# A nanobody against a Microbacterium monooxygenase

The target is an antibiotic biosynthesis monooxygenase from Microbacterium sp. JB110: MLAITTRRPSSLAGCATRRDAAMADHGTAGVLTAVVTMTVKPDREEDYLAFVTGVMETVHREEPDVLLYVMHRHPQLPHTFVWVERYASRAALEAHSGSVHMAAAFQELPQFLTAPPEILELEQSLPA

The starting binder is a 112-residue nanobody: EVQLVESGGGLVQAGGSLRLSCVASGIIGERINAAWYRQPPGNERDWVATILGQYKLYADSVKGRFTVSRDNAKNTLYLQMNSLEPEDTATYYCWDQNSKIWGQGTLVTVSS

Backbone model:
């Protein structure tokens, strides 16, 4: 068996102070989170919401490795929406980004926006 | 540290073309989430074009005339500007979303 070559630190068995600090592999290694902020033209908000509802439904239906794909209204900023997205792996993110339905969505999305989407990509990490 | 250096600005006649470059240093990773903005004289900085993953997004004012692209091996973002109009006159800036760093800007002047 050709093992994955990334070596993870093992727990230091019997060693007093560092055992709890060892890198833990919880089976969530490789999960990615994206937080995407979209600022929408005030006069296009209803059209934006209708459009992205269809996108969200397609993602939920067609992409099982997208673990979370949910839009939120920003509680303070007007016309501002925040998407929280989780992907089982980098491959899942790339499959999502390369899908026909996302290509179609990104052709239409700029008409609703006053600025480019802001993306914060996060990897689930070990405890600090 | 991240540094962004724009180049390729200059004087061009209306209807002409120009290609801007933004060379990034200090950026580590497999993707550049970067954008072009422009600031016309005496005005606010406006979004022009963005590469977002595999997708290219454009402001309405430049769609069909400008093309953004990148060369990851060279850590370089490009803006091909065609059918230039006097209203495209501005200082063009590269912006890296991950590091929140602006480049120094490169001036484009489109004469009538």
């Amino acid at each position: 068996m050709l093992a994955i070559t990334t070596r993870r630190p093992s727990s230091l068995a019997g060693c007093a102070t560092r055992r709890d600090a060892a890198m833990a592999d919880h089976g969530t290694a490789g999960v990615l989170t994206a937080v995407v902020t979209m600022t929408v033209k005030p006069d296009r908000e209803e059209d934006y919401l209708a459009f992205v509802t269809g996108v969200m439904e397609t993602v939920h239906r067609e992409e099982p490795d997208v673990l979370l794909y949910v839009m939120h209204r920003h509680p303070q900023l007007p016309h501002t929406f925040v998407w929280v997205e989780r992907y089982a792996s980098r491959a899942a993110l790339e499959a999502h980004s390369g899908s026909v339905h996302m290509a179609a969505a990104f052709q239409e999305l700029p008409q609703f926006l006053t600025a480019p989407p802001e993306i914060l990509e996060l990897e689930q990490s070990l405890p600090a | 540290e991240v540094q962004l250096v724009e180049s390729g600005g200059g004087l061009v006649q209306a209807g002409g073309s120009l290609r801007l470059s933004c060379v990034a240093s200090g950026i580590i990773g497999e993707r550049i989430n970067a954008a072009w903005y422009r600031q016309p004289p005496g005005n606010e900085r406006d979004w022009v074009a963005t590469i977002l993953g595999q997708y290219k997004l454009y402001a309405d004012s430049v769609k069909g005339r400008f093309t953004v692209s990148r060369d990851n091996a060279k850590n370089t973002l490009y803006l091909q500007m065609n059918s230039l109009e006097p209203e495209d006159t501005a200082t063009y800036y590269c912006w890296d979303q991950n590091s929140k760093i602006w480049g120094q800007g490169t001036l484009v002047t489109v004469s009538s």

The site combines a helical face of the target (Ser97, Ala103, Phe106, Pro110) with a loop running into a strand (Ala115 to Ile119). The nanobody's CDR2 lies across both, with Leu52 on Phe106, Pro117 and Ile119, Leu57 on Phe106 and Pro110, and Thr50 on Pro116. Its Gln54 and Tyr55 hydrogen-bond to the backbone of Ser97. From the framework, Trp47 covers Ala115 and Pro116, and Asp60 pairs with the target's Lys41. In CDR3, Gln97 rests on Glu118 and hydrogen-bonds to the Ile119 backbone.

Every structure and binding effect described here is computed, not measured. Residues are numbered sequentially along each chain, not by an antibody scheme. All mutations are in the nanobody, and each design is built on the current lead.

## CDR2 and the surface around the target's Phe106

In the presence of Leu52Asn, predicted binding is greatly diminished. Leucine lies against the target's Phe106, Pro117 and Ile119, whereas the asparagine variant finds no reliable pose. An amide probably pays to shed its water here and finds little to bond with.

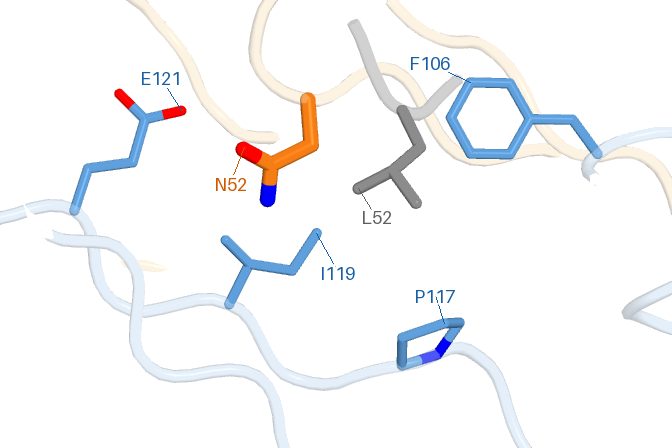
Leu52Asn beside the target's Phe106, Pro117 and Ile119, with the old side chain gray, the new one orange and target residues blue. Dashes in these pictures mark polar contacts in a single prediction; the discussion ignores those that don't recur across predictions.

Relative to the current lead, Tyr55His is predicted to bind better, and it is carried forward. Histidine keeps the hydrogen bond to the target's Ser97 backbone and the packing on Ala103 and Phe106, but no longer presses on Ser97. The smaller ring may make that bond with less crowding.

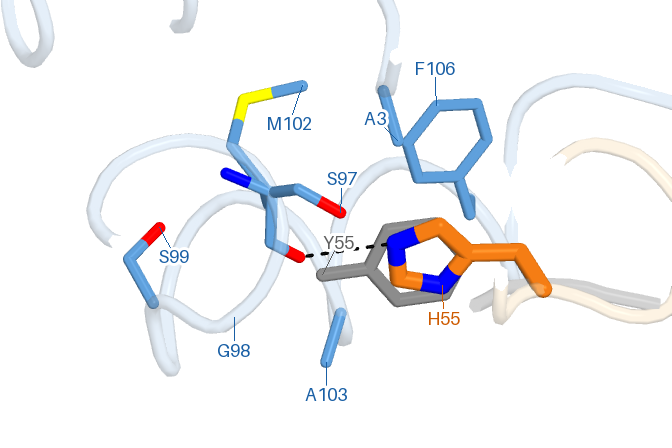
Tyr55His with the target's Ser97, Ala103 and Phe106.

Predicted affinity after Thr50Asp, Leu57Ile and Tyr58Asn together is reduced. Asp50 still meets the target's Pro116, now joined by the nanobody's Tyr37, and position 58 still only grazes Pro110. Ile57 keeps Phe106 and Pro110 but loses Pro117. Either that loss or a charge against proline could be costly; this design cannot separate them.

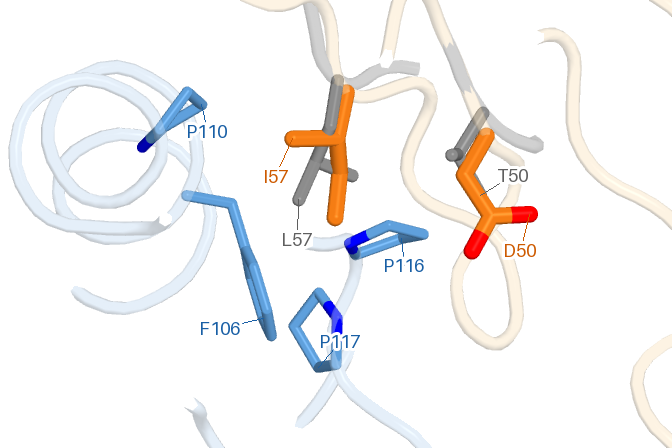
Leu57Ile and Thr50Asp near the target's Phe106, Pro110, Pro116 and Pro117.

The modelled effect of Leu52Tyr on target engagement is a steep decline. Leucine's packing on the target's Pro117 and Ile119 gives way to an uncertain pose. A ring tipped with a hydroxyl may be hard to accommodate on this nonpolar patch.

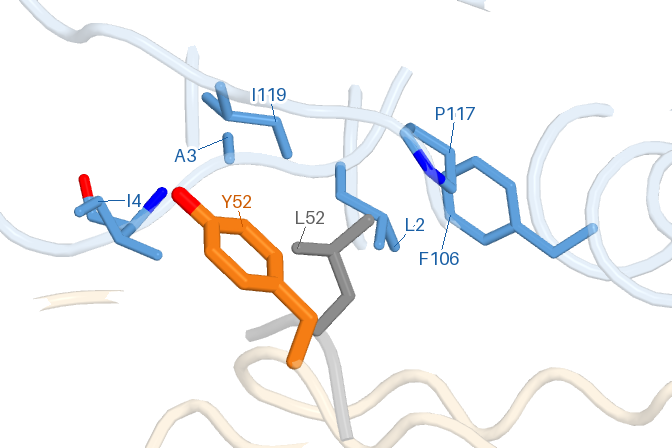
Leu52Tyr against the target's Phe106, Pro117 and Ile119.

With His55Leu, binding appears much weaker in the prediction, and no convincing complex forms. Leucine could in principle cover the target's Ala103 and Phe106, but its side chain cannot hydrogen-bond to Ser97. This position seems to need a ring with a donor, which both tyrosine and histidine supply.

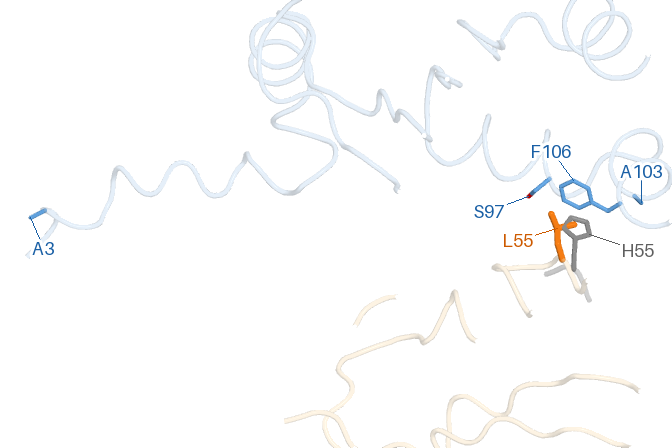
His55Leu beside the target's Ser97, Ala103 and Phe106.

Compared with the current lead, Gly53Thr with Leu57Phe is expected to bind far worse. Gly53 only brushes the target's Thr5, while Leu57 fits against Phe106, Pro110 and Pro117. The double mutant cannot be placed with confidence. A rigid ring at 57 or a branched residue at 53 might disturb the loop's fit.

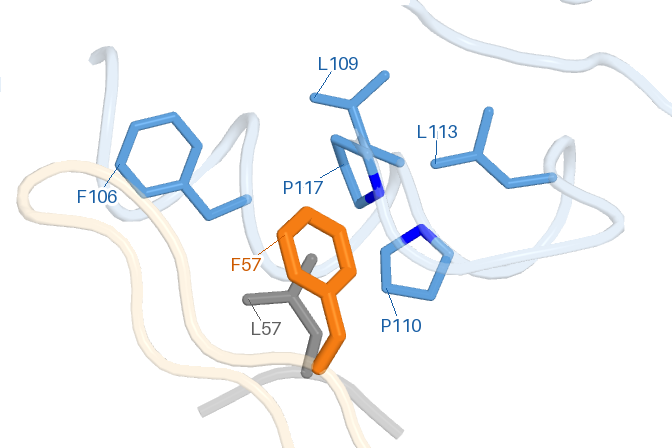
Leu57Phe among the target's Phe106, Pro110 and Pro117.

## The target's proline-rich loop

Computed affinity after Thr50Ile is essentially unchanged, although the pose shifts. Position 50 moves from the target's Pro116 to Pro110. The nanobody's Tyr37 takes over Ala115 and Pro116 from Trp47, its Asp46 pairs with Lys41, and its Leu52 leaves Pro117. Gains and losses seem to cancel, and the current lead stays.

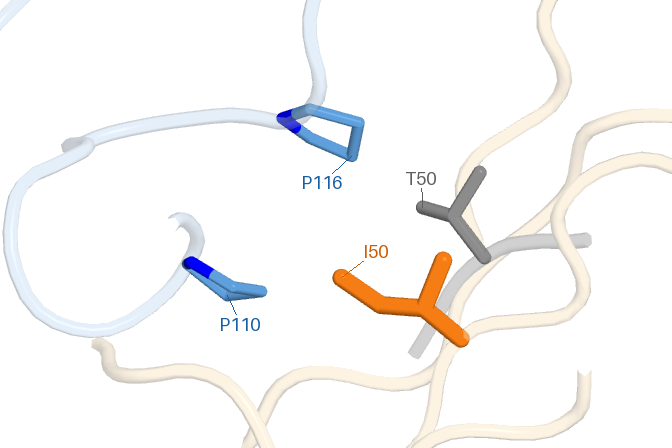
Thr50Ile with the target's Pro110 and Pro116.

The predicted effect of Thr50Ser is improved engagement, making this the current lead. Serine sits on the target's Pro116 just as threonine does, so the contacts do not explain the gain. Removing the methyl group may simply ease the fit.

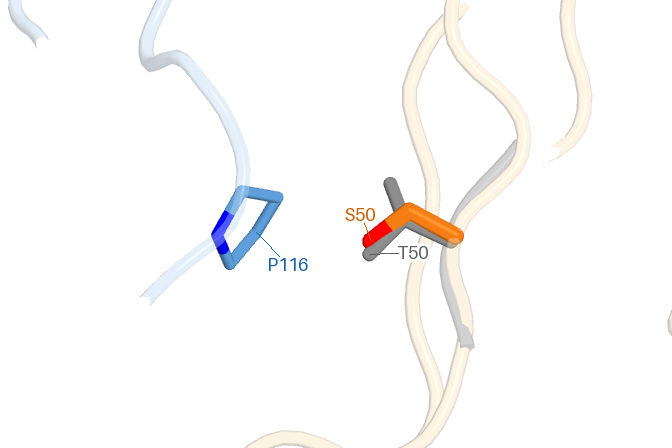
Thr50Ser next to the target's Pro116.

## The strand at the target's Ile119

In the presence of Leu52Val, modelled binding is diminished. Valine still touches the target's Ile119 but loses Pro117, and the salt bridge from the nanobody's Asp60 to Lys41 also disappears. Valine is suitably nonpolar but apparently too short to span the patch.

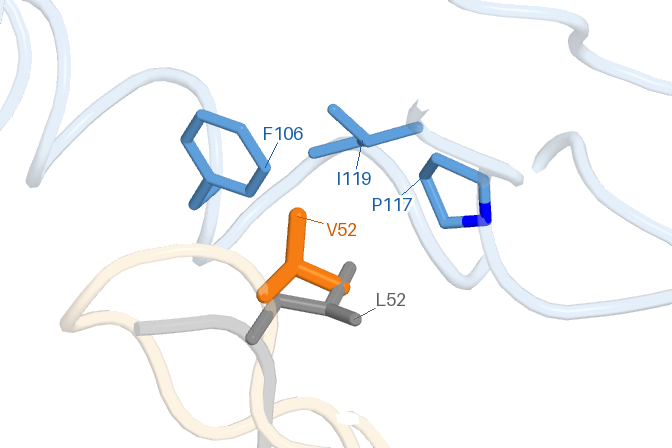
Leu52Val facing the target's Phe106, Pro117 and Ile119.

Relative to the current lead, Asn33Ser with Gly53Tyr is predicted to bind better, and both are kept. In CDR1, Ser33 gives up asparagine's faint touch on the target's Ile119. Where glycine has no steady partner, Tyr53 packs on Leu93, Ile119 and Glu121 and hydrogen-bonds to Glu121. Nearby, Ile32 reaches Glu121, Leu52 regains Phe106 and Gln54 bonds to the Ser97 backbone again, though Leu57 leaves Pro117. Tyrosine suits this mix of nonpolar surface and carboxylate, but its share of the gain is not isolated.

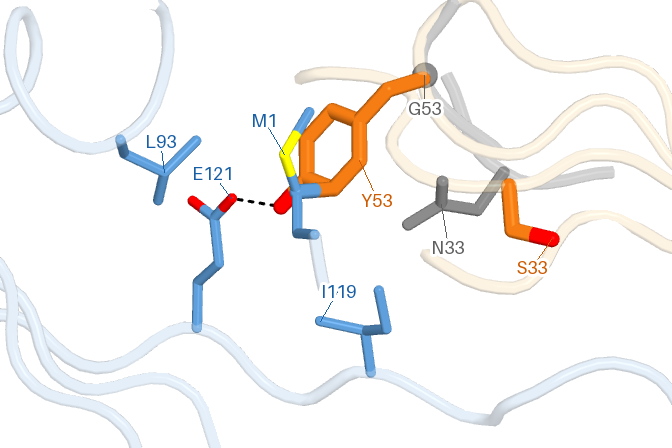
Gly53Tyr and Asn33Ser near the target's Leu93, Ile119 and Glu121.

Predicted affinity after Leu52Phe is about the same, and the mutation is not kept. Phenylalanine covers the target's Phe106, Pro117 and Ile119 as leucine does. The nanobody's Tyr37 gains Pro116, while its Lys100 loses a salt bridge to Glu118. Since a ring fits, tyrosine's trouble here may lie in its hydroxyl, although the surrounding residues have since changed.

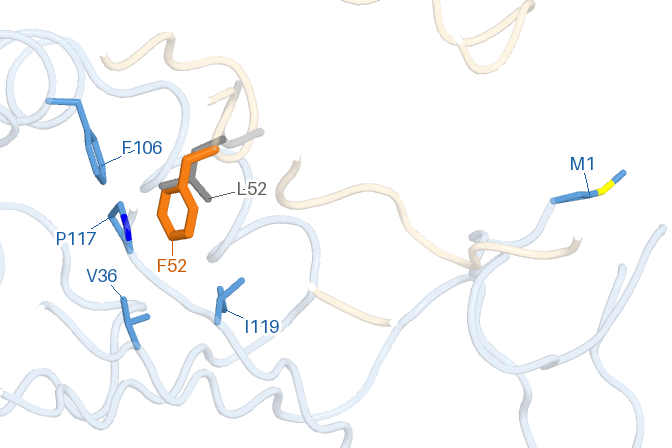
Leu52Phe against the target's Phe106, Pro117 and Ile119.

The computed effect of Leu52Glu, His55Asp and Gln97Tyr is a severe loss of engagement, with no dependable pose. The original residues hold the target's nonpolar patch, the Ser97 backbone, and Glu118 and Ile119, respectively. Carboxylates near Phe106 would be costly to bury, and tyrosine may not reproduce glutamine's backbone bond, but the blame cannot be divided.

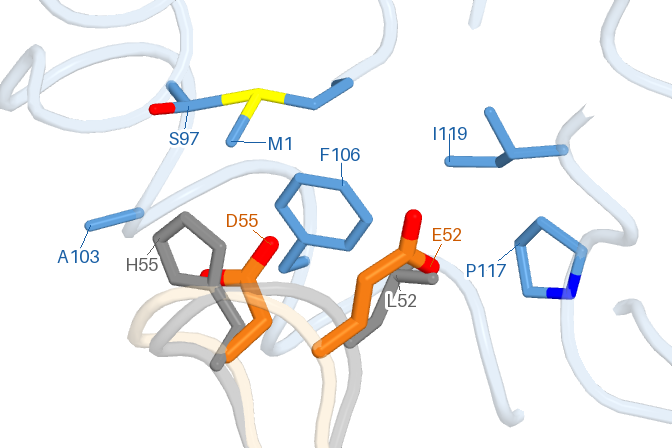
Leu52Glu and His55Asp laid onto the current lead's pose, near the target's Ser97, Phe106, Pro117 and Ile119.

## CDR2 and the neighbouring CDR1

With Leu57Val, predicted binding is sharply diminished. Valine still contacts the target's Phe106 and Pro110; the nanobody's Trp47 loses Ala115 and its Tyr37 gains Pro116. These small changes hardly account for so large a drop. Leucine's reach and shape may matter, consistent with the earlier designs carrying isoleucine or phenylalanine here.

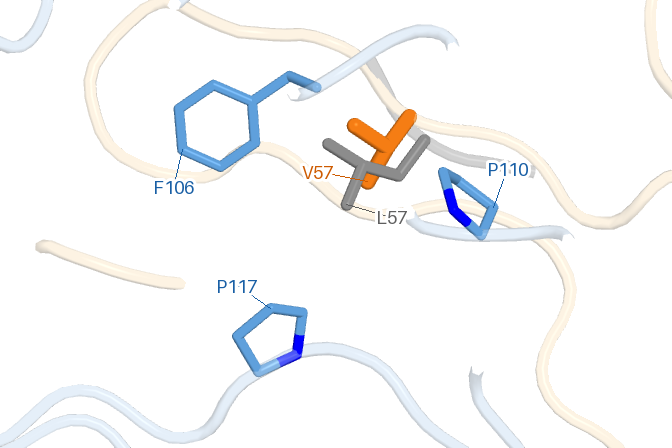
Leu57Val with the target's Phe106, Pro110 and Pro117.

Set against the current lead, Ala34Val with Leu52Phe is expected to bind about as well, and neither is retained from this design. Position 34 has no steady target contact either way, and Phe52 keeps leucine's partners. Tyr37 gains the target's Pro116 and Leu57 gains Pro117, while Lys100 again loses Glu118. The resemblance to Leu52Phe alone suggests that Val34 does little.

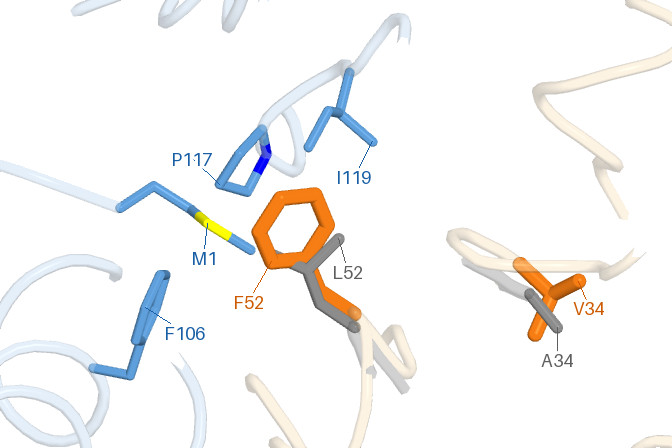
Leu52Phe and Ala34Val, shown with the target's Phe106, Pro117 and Ile119.

Expected affinity after Glu30Arg, Ala34Val and Lys56Glu is improved, and all three enter the current lead. None of the old residues contacts the target steadily. Arg30 now forms a salt bridge with Glu121 and packs on Arg90 despite their like charges, while Glu56 skims Gln107 and Val34 remains uninvolved. Tyr53 gains Ser97, as Gln54 loses its bond there and Leu57 leaves Phe106. The new salt bridge is a plausible cause, though Arg30 is never tested alone.

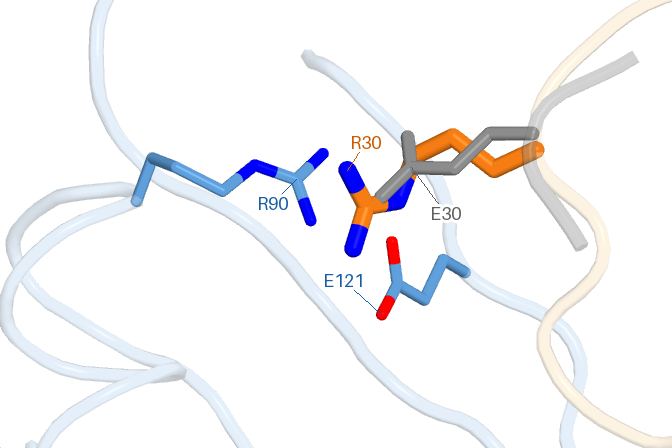
Glu30Arg beside the target's Arg90 and Glu121.

The modelled effect of Ser33Arg with Tyr58His is reduced engagement. Arg33 trades serine's slight touch on the target's Pro117 for a salt bridge to Glu121, and position 58 still just grazes Pro110. Tyr37, Tyr53 and Leu57 gain some packing, but Arg30 comes off Arg90, and Ile32 off Ile119 and Glu121. A second arginine at the same carboxylate may displace more useful contacts than it adds.

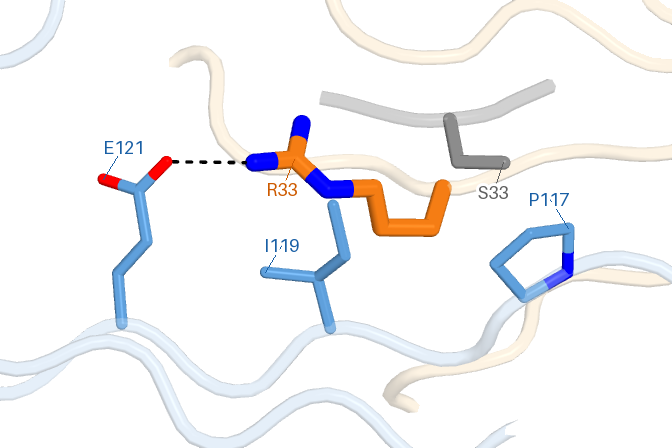
Ser33Arg near the target's Pro117, Ile119 and Glu121.

## The whole interface

The best design overall carries Glu30Arg, Asn33Ser, Ala34Val, Thr50Ser, Gly53Tyr, Tyr55His and Lys56Glu. It is predicted to bind far better than the starting nanobody, with a confidently modelled interface.

Its sequence is: EVQLVESGGGLVQAGGSLRLSCVASGIIGRRISVAWYRQPPGNERDWVASILYQHELYADSVKGRFTVSRDNAKNTLYLQMNSLEPEDTATYYCWDQNSKIWGQGTLVTVSS

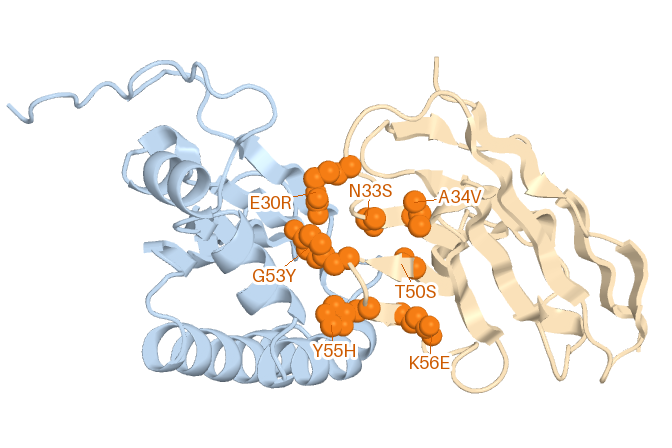
The final complex, with the target pale blue, the nanobody pale orange and the side chains that differ from the start as orange spheres.

The predictions favor a nonpolar CDR2 core with polar anchors around it. Binder position 52 wants leucine or phenylalanine to span the target's Phe106, Pro117 and Ile119, and position 57 does best with leucine against Pro110. Position 55 favors histidine, a compact ring that can hydrogen-bond to the Ser97 backbone, and position 50 favors a small serine beside Pro116.

Toward the target's Glu121, the favored designs carry Tyr53 and Arg30, each introduced alongside other mutations, with Ile32 packing beside them. The nanobody's Trp47 on the proline-rich loop, Asp60 on Lys41, Gln97 on the strand and Lys100 on Glu118 complete the interface, though none is tested singly.

The predictions argue against polar or shortened side chains at 52, leucine at 55 and valine at 57. More tentatively, they also disfavor acids in the CDR2 core and a second arginine crowding Glu121.